# Side-chain substitutions in a minibinder against GrpE

An aspartate sat beside a largely hydrophobic stretch of helical surface on the target, protein GrpE from an Oscillospiraceae bacterium. Variants of a 76-residue minibinder with two helices were compared at this site. All structures and outcomes were computational predictions, untested by experiment.

Target sequence: MSDNKENVVEEEIKTDDAEDIAEDIGNGAESEAEAEEKSDGKGFFAKKKANAEIKKLTAAVEEKENQIAELRDKYTRLAAEYDNYKRRTLKELDARYSDAKFDVLKSILPVIDNFERALSTFSDDDPQKQGVTMIYEQFKSILTANGVYEIEALGVEFDPNVHNAVMHVEDPELGENIIAEVFEKGYKTDDKVLRYSMVKVAN

Starting binder sequence: SKYTRDELIYFLYKAMILQRILKQLIEGIPKVSSSGPAKALIEFLKEALKETQKEKAYDQEELEEVEEEIFRKKFD

Computed backbone of the complex, before any changes:
């Protein structure tokens, strides 16, 4: 036998100290007058019915609060997952950009080599050399603008981290393990080697 | 045929970086009163830039669309 009456006071009765609500109602005079006009049997059943409805509404409010808490937890987890995904994706995009930039700059190095070879065929007095030199210098400036610089090689000690020794010779005028000739220039940034120098190592 | 997400992003970035470098090369070369090799090289760079501009250029909006599609698949 359920009571179909929904009561607006459910919020006021929801506390775990709900016993206190029956003792301390600010409308005591009006409530007492109504109880006196009703028979004792009617007053008793009306109060019992109201208390049962309060119990039902309290349980329903608790269930709704639990559902709200579960939805808030789901939303918080989903928001955190999205933020983690977005952060990870931005890191991956930055890595892809760095990889692509590295590969493009690396692909420019053969062009630099070809300019240097072509320029070596001009006499210093050739008026056409100036124009080609200016274009070559612009290619070199692209490398510099991106932090790419030539690896020191001629006359320094061989370093396998940045040089590739393709020939060894004995040269009594040079010290031990010294680069005697550069066959192909190497280039690097502070962090990465784009291309190793190809060198002849003495002694 | 079909590329992975990482391959598409890699190709997009390579194309963008190459276009930027070609523009920097062309814009940074001083005006030279020359003929022959220097002029031929400048015209080659200009033609190379035009070729990069004829292909479908991916931009930030297209990249964002790819990311949104991937996100939708993961959370549907």
């Amino acid at each position: 036998m359920s009571d179909n009456k929904e009561n607006v006071v459910e919020e006021e009765i929801k506390t775990d100290d709900a016993e206190d609500i029956a003792e301390d109602i600010g409308n005591g005079a009006e409530s007492e007058a109504e109880a006196e006009e009703k028979s004792d049997g009617k007053g008793f059943f009306a109060k019992k019915k109201a208390n049962a409805e309060i119990k039902k509404l309290t349980a329903a409010v608790e269930e709704k609060e639990n559902q709200i808490a579960e939805l808030r937890d789901k939303y918080t987890r989903l928001a955190a997952e999205y933020d983690n995904y977005k952060r990870r994706t931005l890191k991956e995009l930055d890595a892809r950009y760095s990889d692509a930039k590295f590969d493009v700059l690396k692909s420019i190095l053969p062009v630099i080599d070809n300019f240097e070879r072509a320029l070596s065929t001009f006499s210093d007095d050739d008026p056409q050399k100036q124009g080609v030199t200016m274009i070559y210098e612009q290619f070199k400036s692209i490398l510099t603008a991106n932090g790419v610089y030539e690896i020191e090689a001629l006359g320094v000690e061989f370093d396998p981290n940045v040089h590739n020794a393709v020939m060894h010779v004995e040269d009594p005028e040079l010290g031990e393990n010294i680069i005697a000739e550069v066959f192909e220039k190497g280039y690097k940034t502070d962090d990465k080697v784009l291309r190793y120098s190809m060198v002849k190592v003495a002694n | 045929s079909k590329y992975t997400r990482d391959e598409l992003i890699y190709f997009l970035y390579k194309a963008m970086i190459l276009q930027r470098i070609l523009k920097q090369l062309i814009e940074g070369i001083p005006k030279v009163s020359s003929s022959g090799p220097a002029k031929a090289l400048i015209e080659f760079l200009k033609e190379a830039l035009k070729e990069t501009q004829k292909e479908k250029a991916y931009d930030q909006e297209e990249l964002e669309e790819v990311e949104e599609e991937i996100f939708r698949k993961k959370f549907d």

Each candidate was made from the best design so far, termed the reference, and was compared with it.

## The polar patch and its surroundings

The first candidate combined R5→E and Y10→Q in binder helix 1. R5 had only grazed target T89 and E92, whereas Y10 had rested against D99, A100 and D103 and formed a hydrogen bond to D103. Computed binding went down. E5 made no steady contact, Q10 merely brushed the target, and new salt bridges from binder D6 to target R96 and binder K14 to target D103 did not compensate. Loss of the tyrosine was the likelier cause, although the substitutions were not separated.

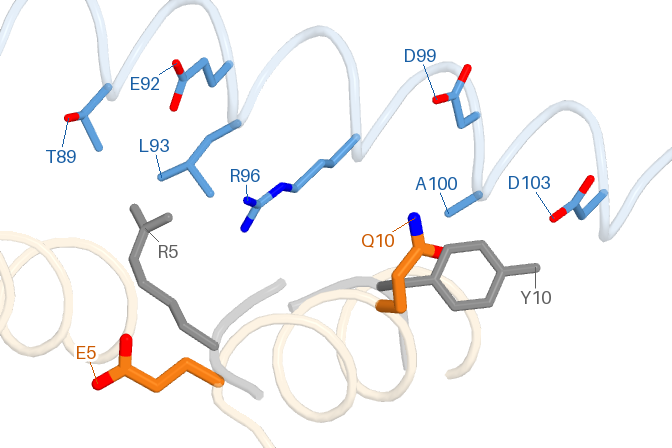
Y10→Q and R5→E near target E92, R96, D99, A100 and D103, with old side chains gray, new ones orange and target residues blue. These views use one predicted model apiece and draw its polar contacts as dashes; a bond that most other predictions lack is treated as absent in the text.

In helix 2, E67→I replaced a glutamate that had lightly touched target Y85 and L93. Computed binding stayed about the same, and the starting design remained the reference. The isoleucine found no lasting partner, so its hydrophobic surface probably went unused.

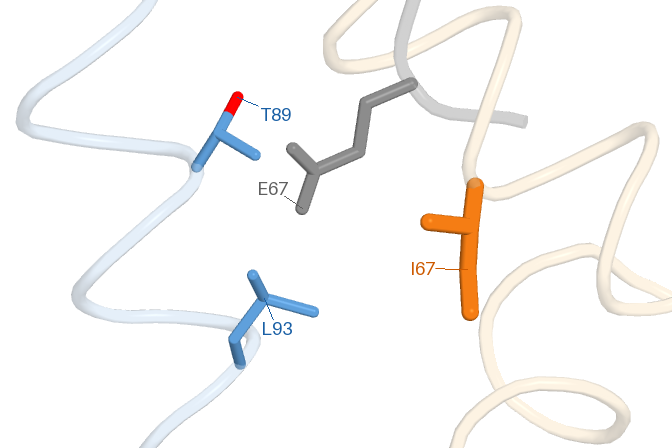
E67→I with target T89 and L93.

Y13→F removed the hydroxyl from a binder ring that lay against target R96 and Y97. Neither a gain nor a loss was predicted. F13 kept those neighbours and added L93, while some nearby contacts lapsed, including the hydrogen bond from binder R20 to target Y97. The hydroxyl appeared dispensable.

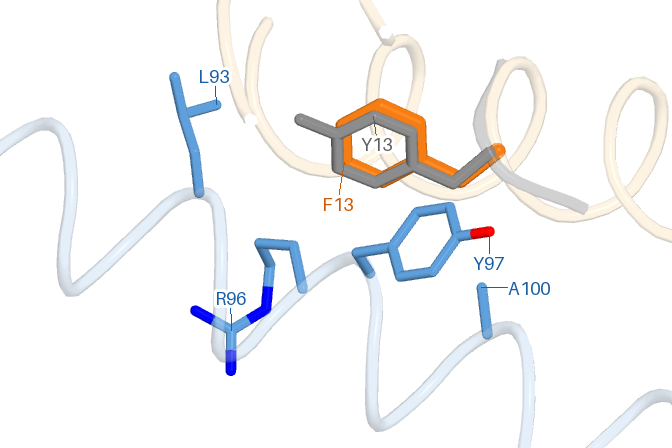
Y13→F beside target L93, R96, Y97 and A100.

## The start of helix 2

P37→F exchanged a binder proline that had contacted target Q128. Computed binding went up, and this candidate became the reference. F37 settled against target F115 and I135, and binder L41 gained contact with target F139. The large aromatic ring probably covered hydrophobic surface that the compact proline could not reach.

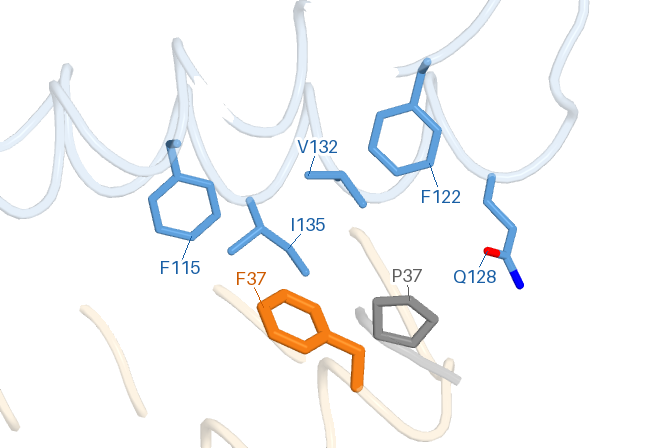
P37→F among target F115, F122, Q128, V132 and I135.

## Helix 1 opposite target R96

On this reference, Y13→F again altered the ring next to target R96 and Y97. Computed binding was essentially unchanged, and Y13 was retained. F13 contacted target L93, R96 and Y97 as it had earlier, which suggested that either aromatic ring could lie along these side chains.

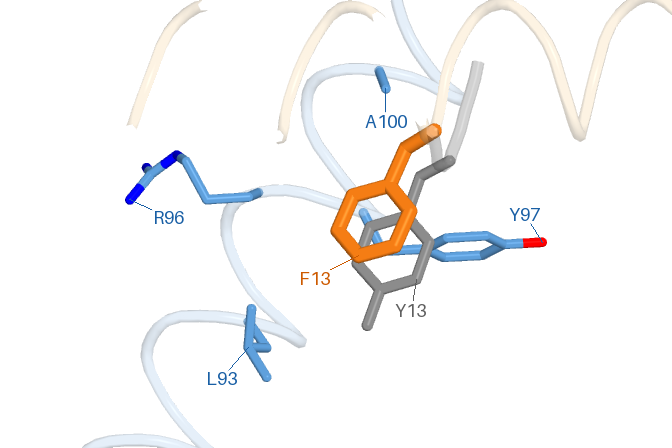
Y13→F with target L93, R96, Y97 and A100.

D6→S was paired with P30→A. Binder D6 had leaned on target R96, while P30 had no steady target contact. The pair gave a predicted gain, and both were carried forward. S6 formed a hydrogen bond to R96, A30 stayed off the target, and binder V32 gained contact with target Q138. Serine may have suited the local geometry, or alanine may have steadied the end of helix 1 by restoring a backbone amide hydrogen. Neither could be credited alone.

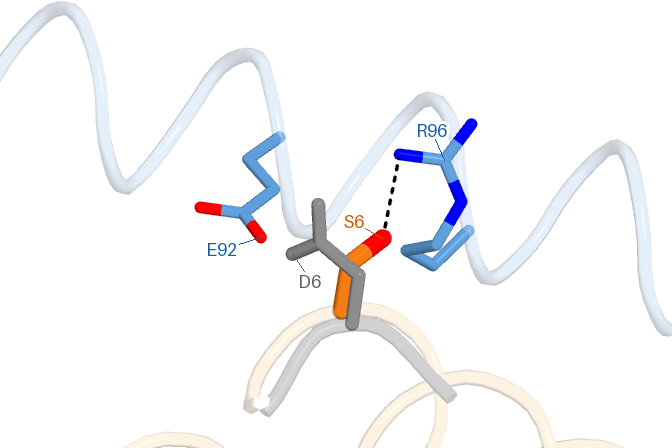
D6→S near target E92 and R96.

## The hydrophobic face and the periphery

L25→V shortened a binder side chain that had nestled against target Q138, F139 and I142. A predicted loss followed, and leucine was kept. V25 still reached F139 and I142 but no longer Q138. Valine's shorter reach was a plausible cause, as was its β-branching, which helices accommodate less readily.

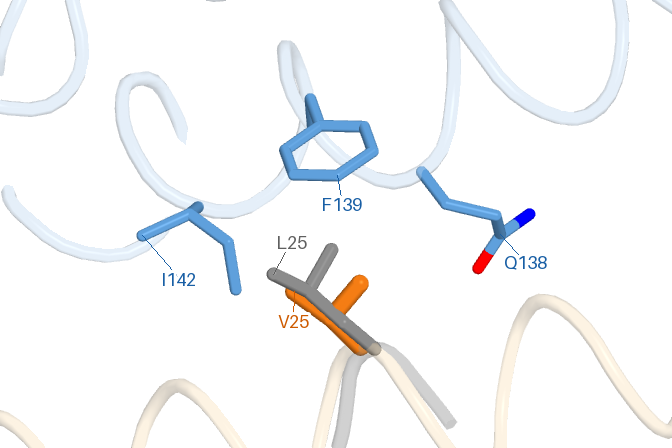
L25→V against target Q138, F139 and I142.

Near the end of helix 2, K73→E reversed the charge of a residue that had touched target L90 and L93. Computed binding held level, and the substitution was not adopted. E73 made no persistent contact, which implied that the lysine's contacts had contributed little.

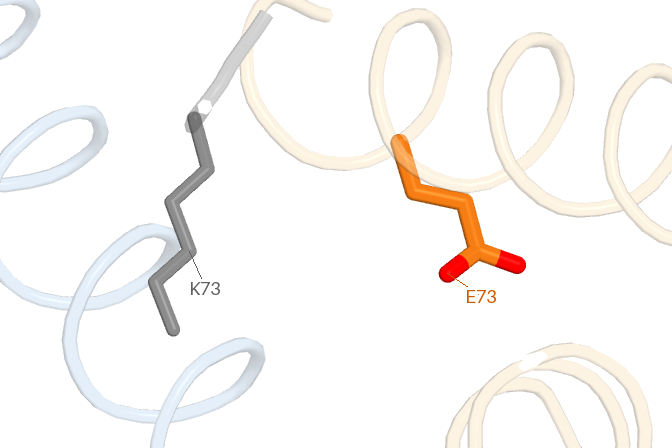
K73→E, with the old binder laid onto the new pose and no target residue close enough to be drawn.

L18→M replaced a binder leucine that had just reached target V104. No appreciable change in binding was predicted, so L18 stayed. The flexible methionine made fuller contact with V104, but the benefit may have been offset by the cost of ordering a longer side chain.

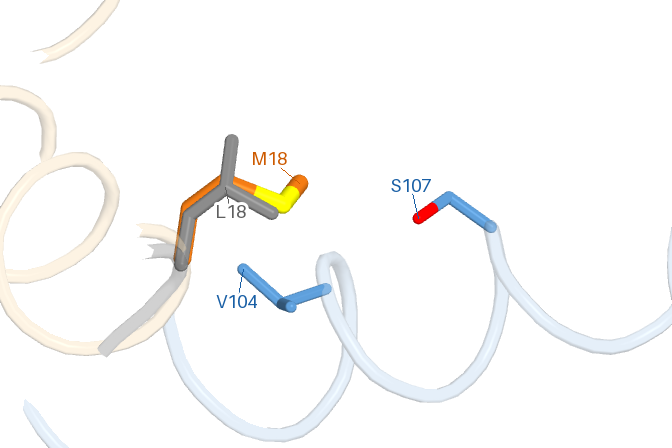
L18→M near target V104 and S107.

E7→Q neutralized a binder glutamate with no regular partner on the target. The candidate matched the reference in computed binding and did not replace it. Q7 also stayed clear of the target, consistent with a position where the negative charge mattered little.

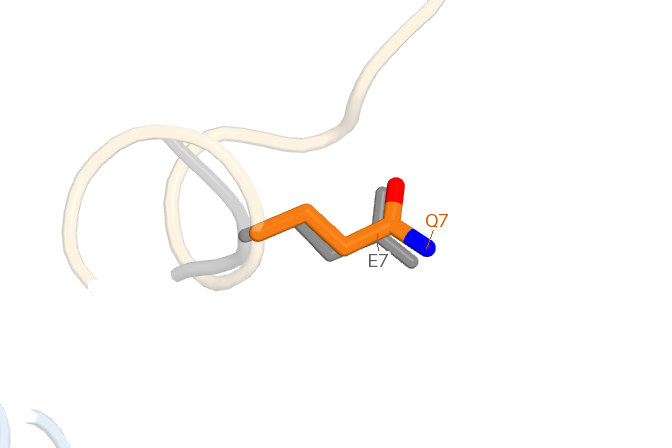
E7→Q, with no target residue near enough to be shown.

I29→T and T52→V were introduced together. Binder I29 had rested on target I135 and Q138, whereas T52 in helix 2 had no steady target contact. Computed binding went down sharply, and the pair was discarded. The binder could not be placed reliably, so no new contacts could be assigned. A smaller, polar threonine may have disrupted hydrophobic packing at I135, but an effect of V52 on the binder's fold could not be excluded.

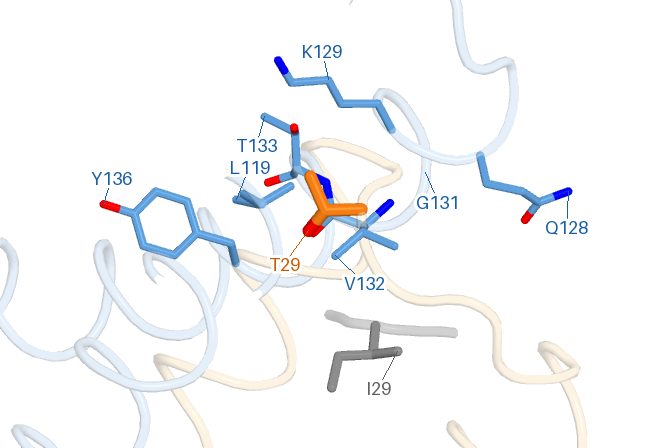
I29→T, with the variant laid onto the earlier design's pose, near target L119, Q128, V132 and Y136.

Q19→E added a negative charge at a helix 1 position that had not engaged the target. Computed binding rose, making this candidate the reference. E19 likewise made no steady contact, although binder K14 regained the contact with target A100 seen in the starting design. The contacts did not clearly explain the gain; an indirect electrostatic effect was possible.

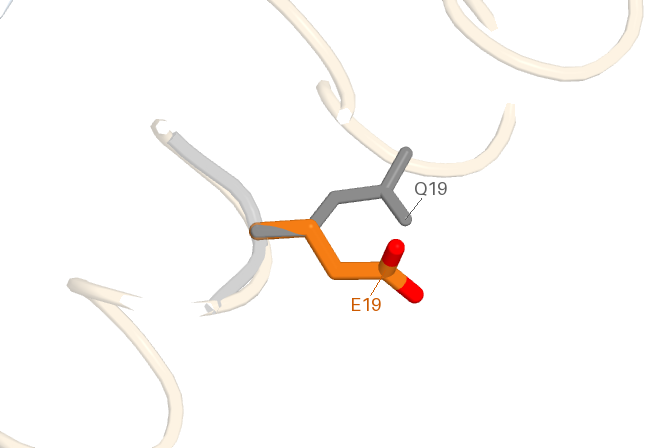
Q19→E, with no target residue within drawing distance.

## Positions facing target F139 and Y97

L41→P changed a helix 2 leucine that had lain against target F139. The result was a predicted loss. P41 touched target I135 instead, binder F37 shifted from target F115 toward G131 and V132, and binder S33 lost contact with I135. Because proline cannot donate a backbone hydrogen bond, it probably distorted the helix and displaced the aromatic ring one turn away.

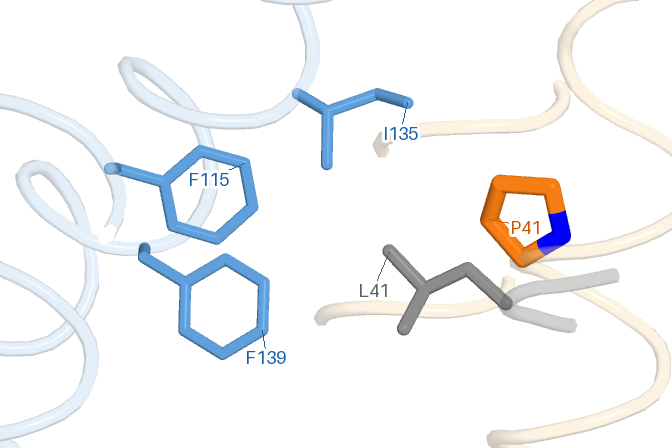
L41→P with target F115, I135 and F139.

R20→Q replaced a binder arginine that, in the reference, only skimmed target Y97. Computed binding scarcely moved, and R20 was retained. Q20 had no stable target contact, so the arginine's length and charge seemed unnecessary.

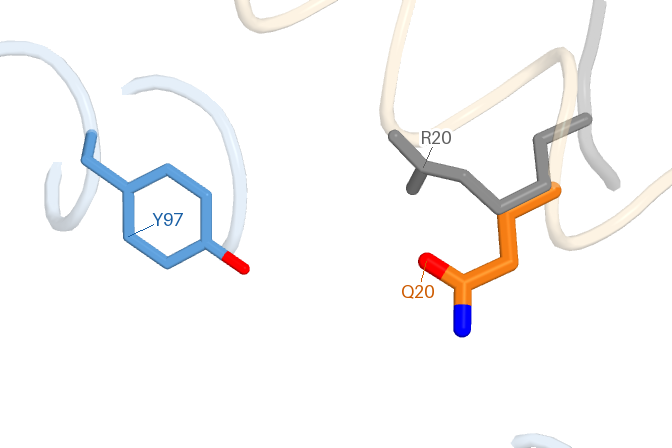
R20→Q beside target Y97.

L41→K put a charged side chain in place of the leucine next to target F139. Predicted binding was comparable to that of the reference, which was kept. K41 made no steady contact, and binder V32 and S33 lost their contacts with target Q138 and I135, respectively. Binder F37, however, held on to target F115 and added V132. This tolerance suggested that the loss with proline had arisen from backbone disruption more than from removal of the leucine.

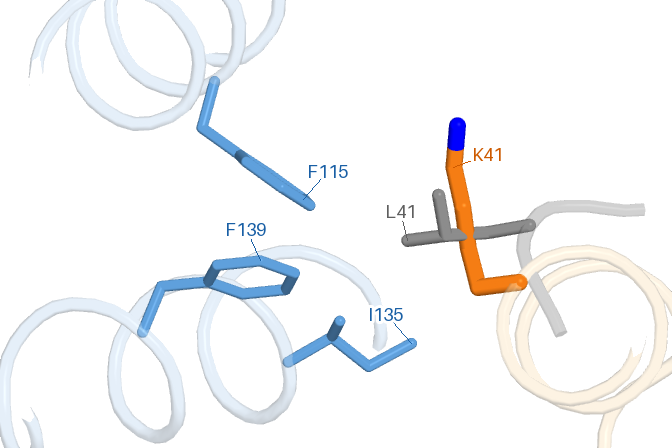
L41→K near target F115, I135 and F139.

## The aromatic pair on helix 1

Y10→R and Y13→L replaced both binder tyrosines at the polar patch. Y10 had contacted target D99, A100 and D103, with a hydrogen bond to D103, and Y13 had lain along target L93, R96 and Y97. Computed binding fell, and neither substitution was kept. R10 formed no lasting contact despite the nearby aspartates, while L13 retained R96 and Y97 but lost L93. The salt bridge from binder K14 to target D103 appeared again without compensating. Both candidates lacking Y10 had shown a predicted loss, which pointed to that ring, although neither isolated it.

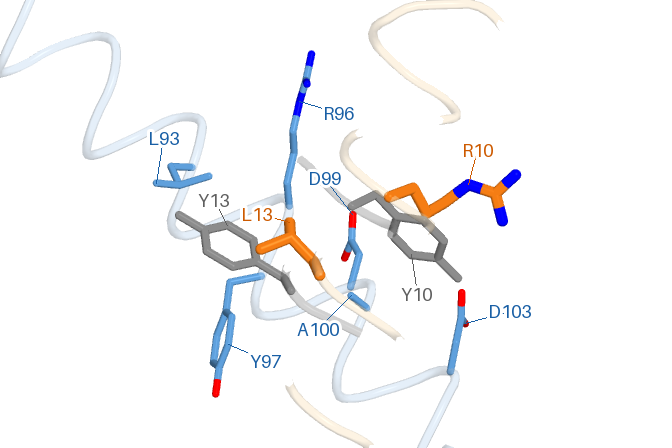
Y13→L and Y10→R with target L93, R96, Y97, D99, A100 and D103.

## The whole interface

The best design carried D6→S, Q19→E, P30→A and P37→F. Its computed binding was far above that of the start, and its interface was predicted with confidence, although the S6 hydrogen bond was no longer among its steady contacts.

Final binder sequence: SKYTRSELIYFLYKAMILERILKQLIEGIAKVSSSGFAKALIEFLKEALKETQKEKAYDQEELEEVEEEIFRKKFD

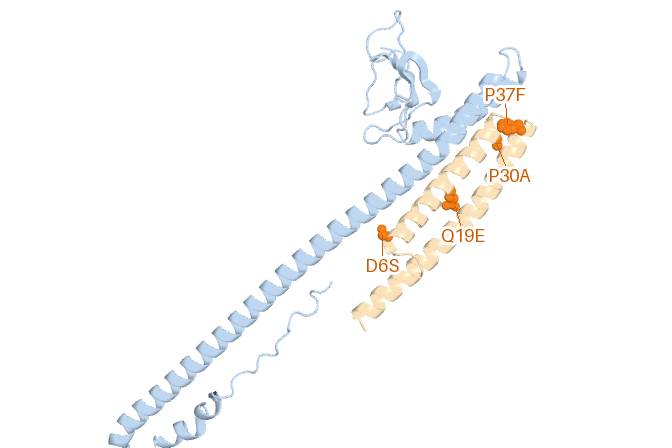
The final complex, with the target pale blue, the binder pale orange and side chains that differ from the start as orange spheres.

The predictions favored a binder that covered both ends of the site with aromatic rings and the middle with aliphatic side chains. At the polar end, they supported tyrosine at binder position 10, hydrogen-bonded to target D103, and either tyrosine or phenylalanine at position 13, against target L93, R96 and Y97. Binder I9, K14, I17 and I21 extended the contact surface, though none was varied. Toward the hydrophobic end, leucine was preferred to valine at position 25, isoleucine was probably worth preserving at 29, and phenylalanine at 37 gave a predicted gain as it met target F115 and I135.

Binder positions 7, 18, 20, 67 and 73 tolerated the substitutions tried, and position 41 accepted lysine. Glutamate at 19 and the pairing of S6 with A30 were favored for less certain reasons. The predictions argued against proline at 41 and a shorter side chain at 25 and, from paired substitutions only, against a polar residue at 29 or giving up the ring at 10, even when salt bridges formed nearby.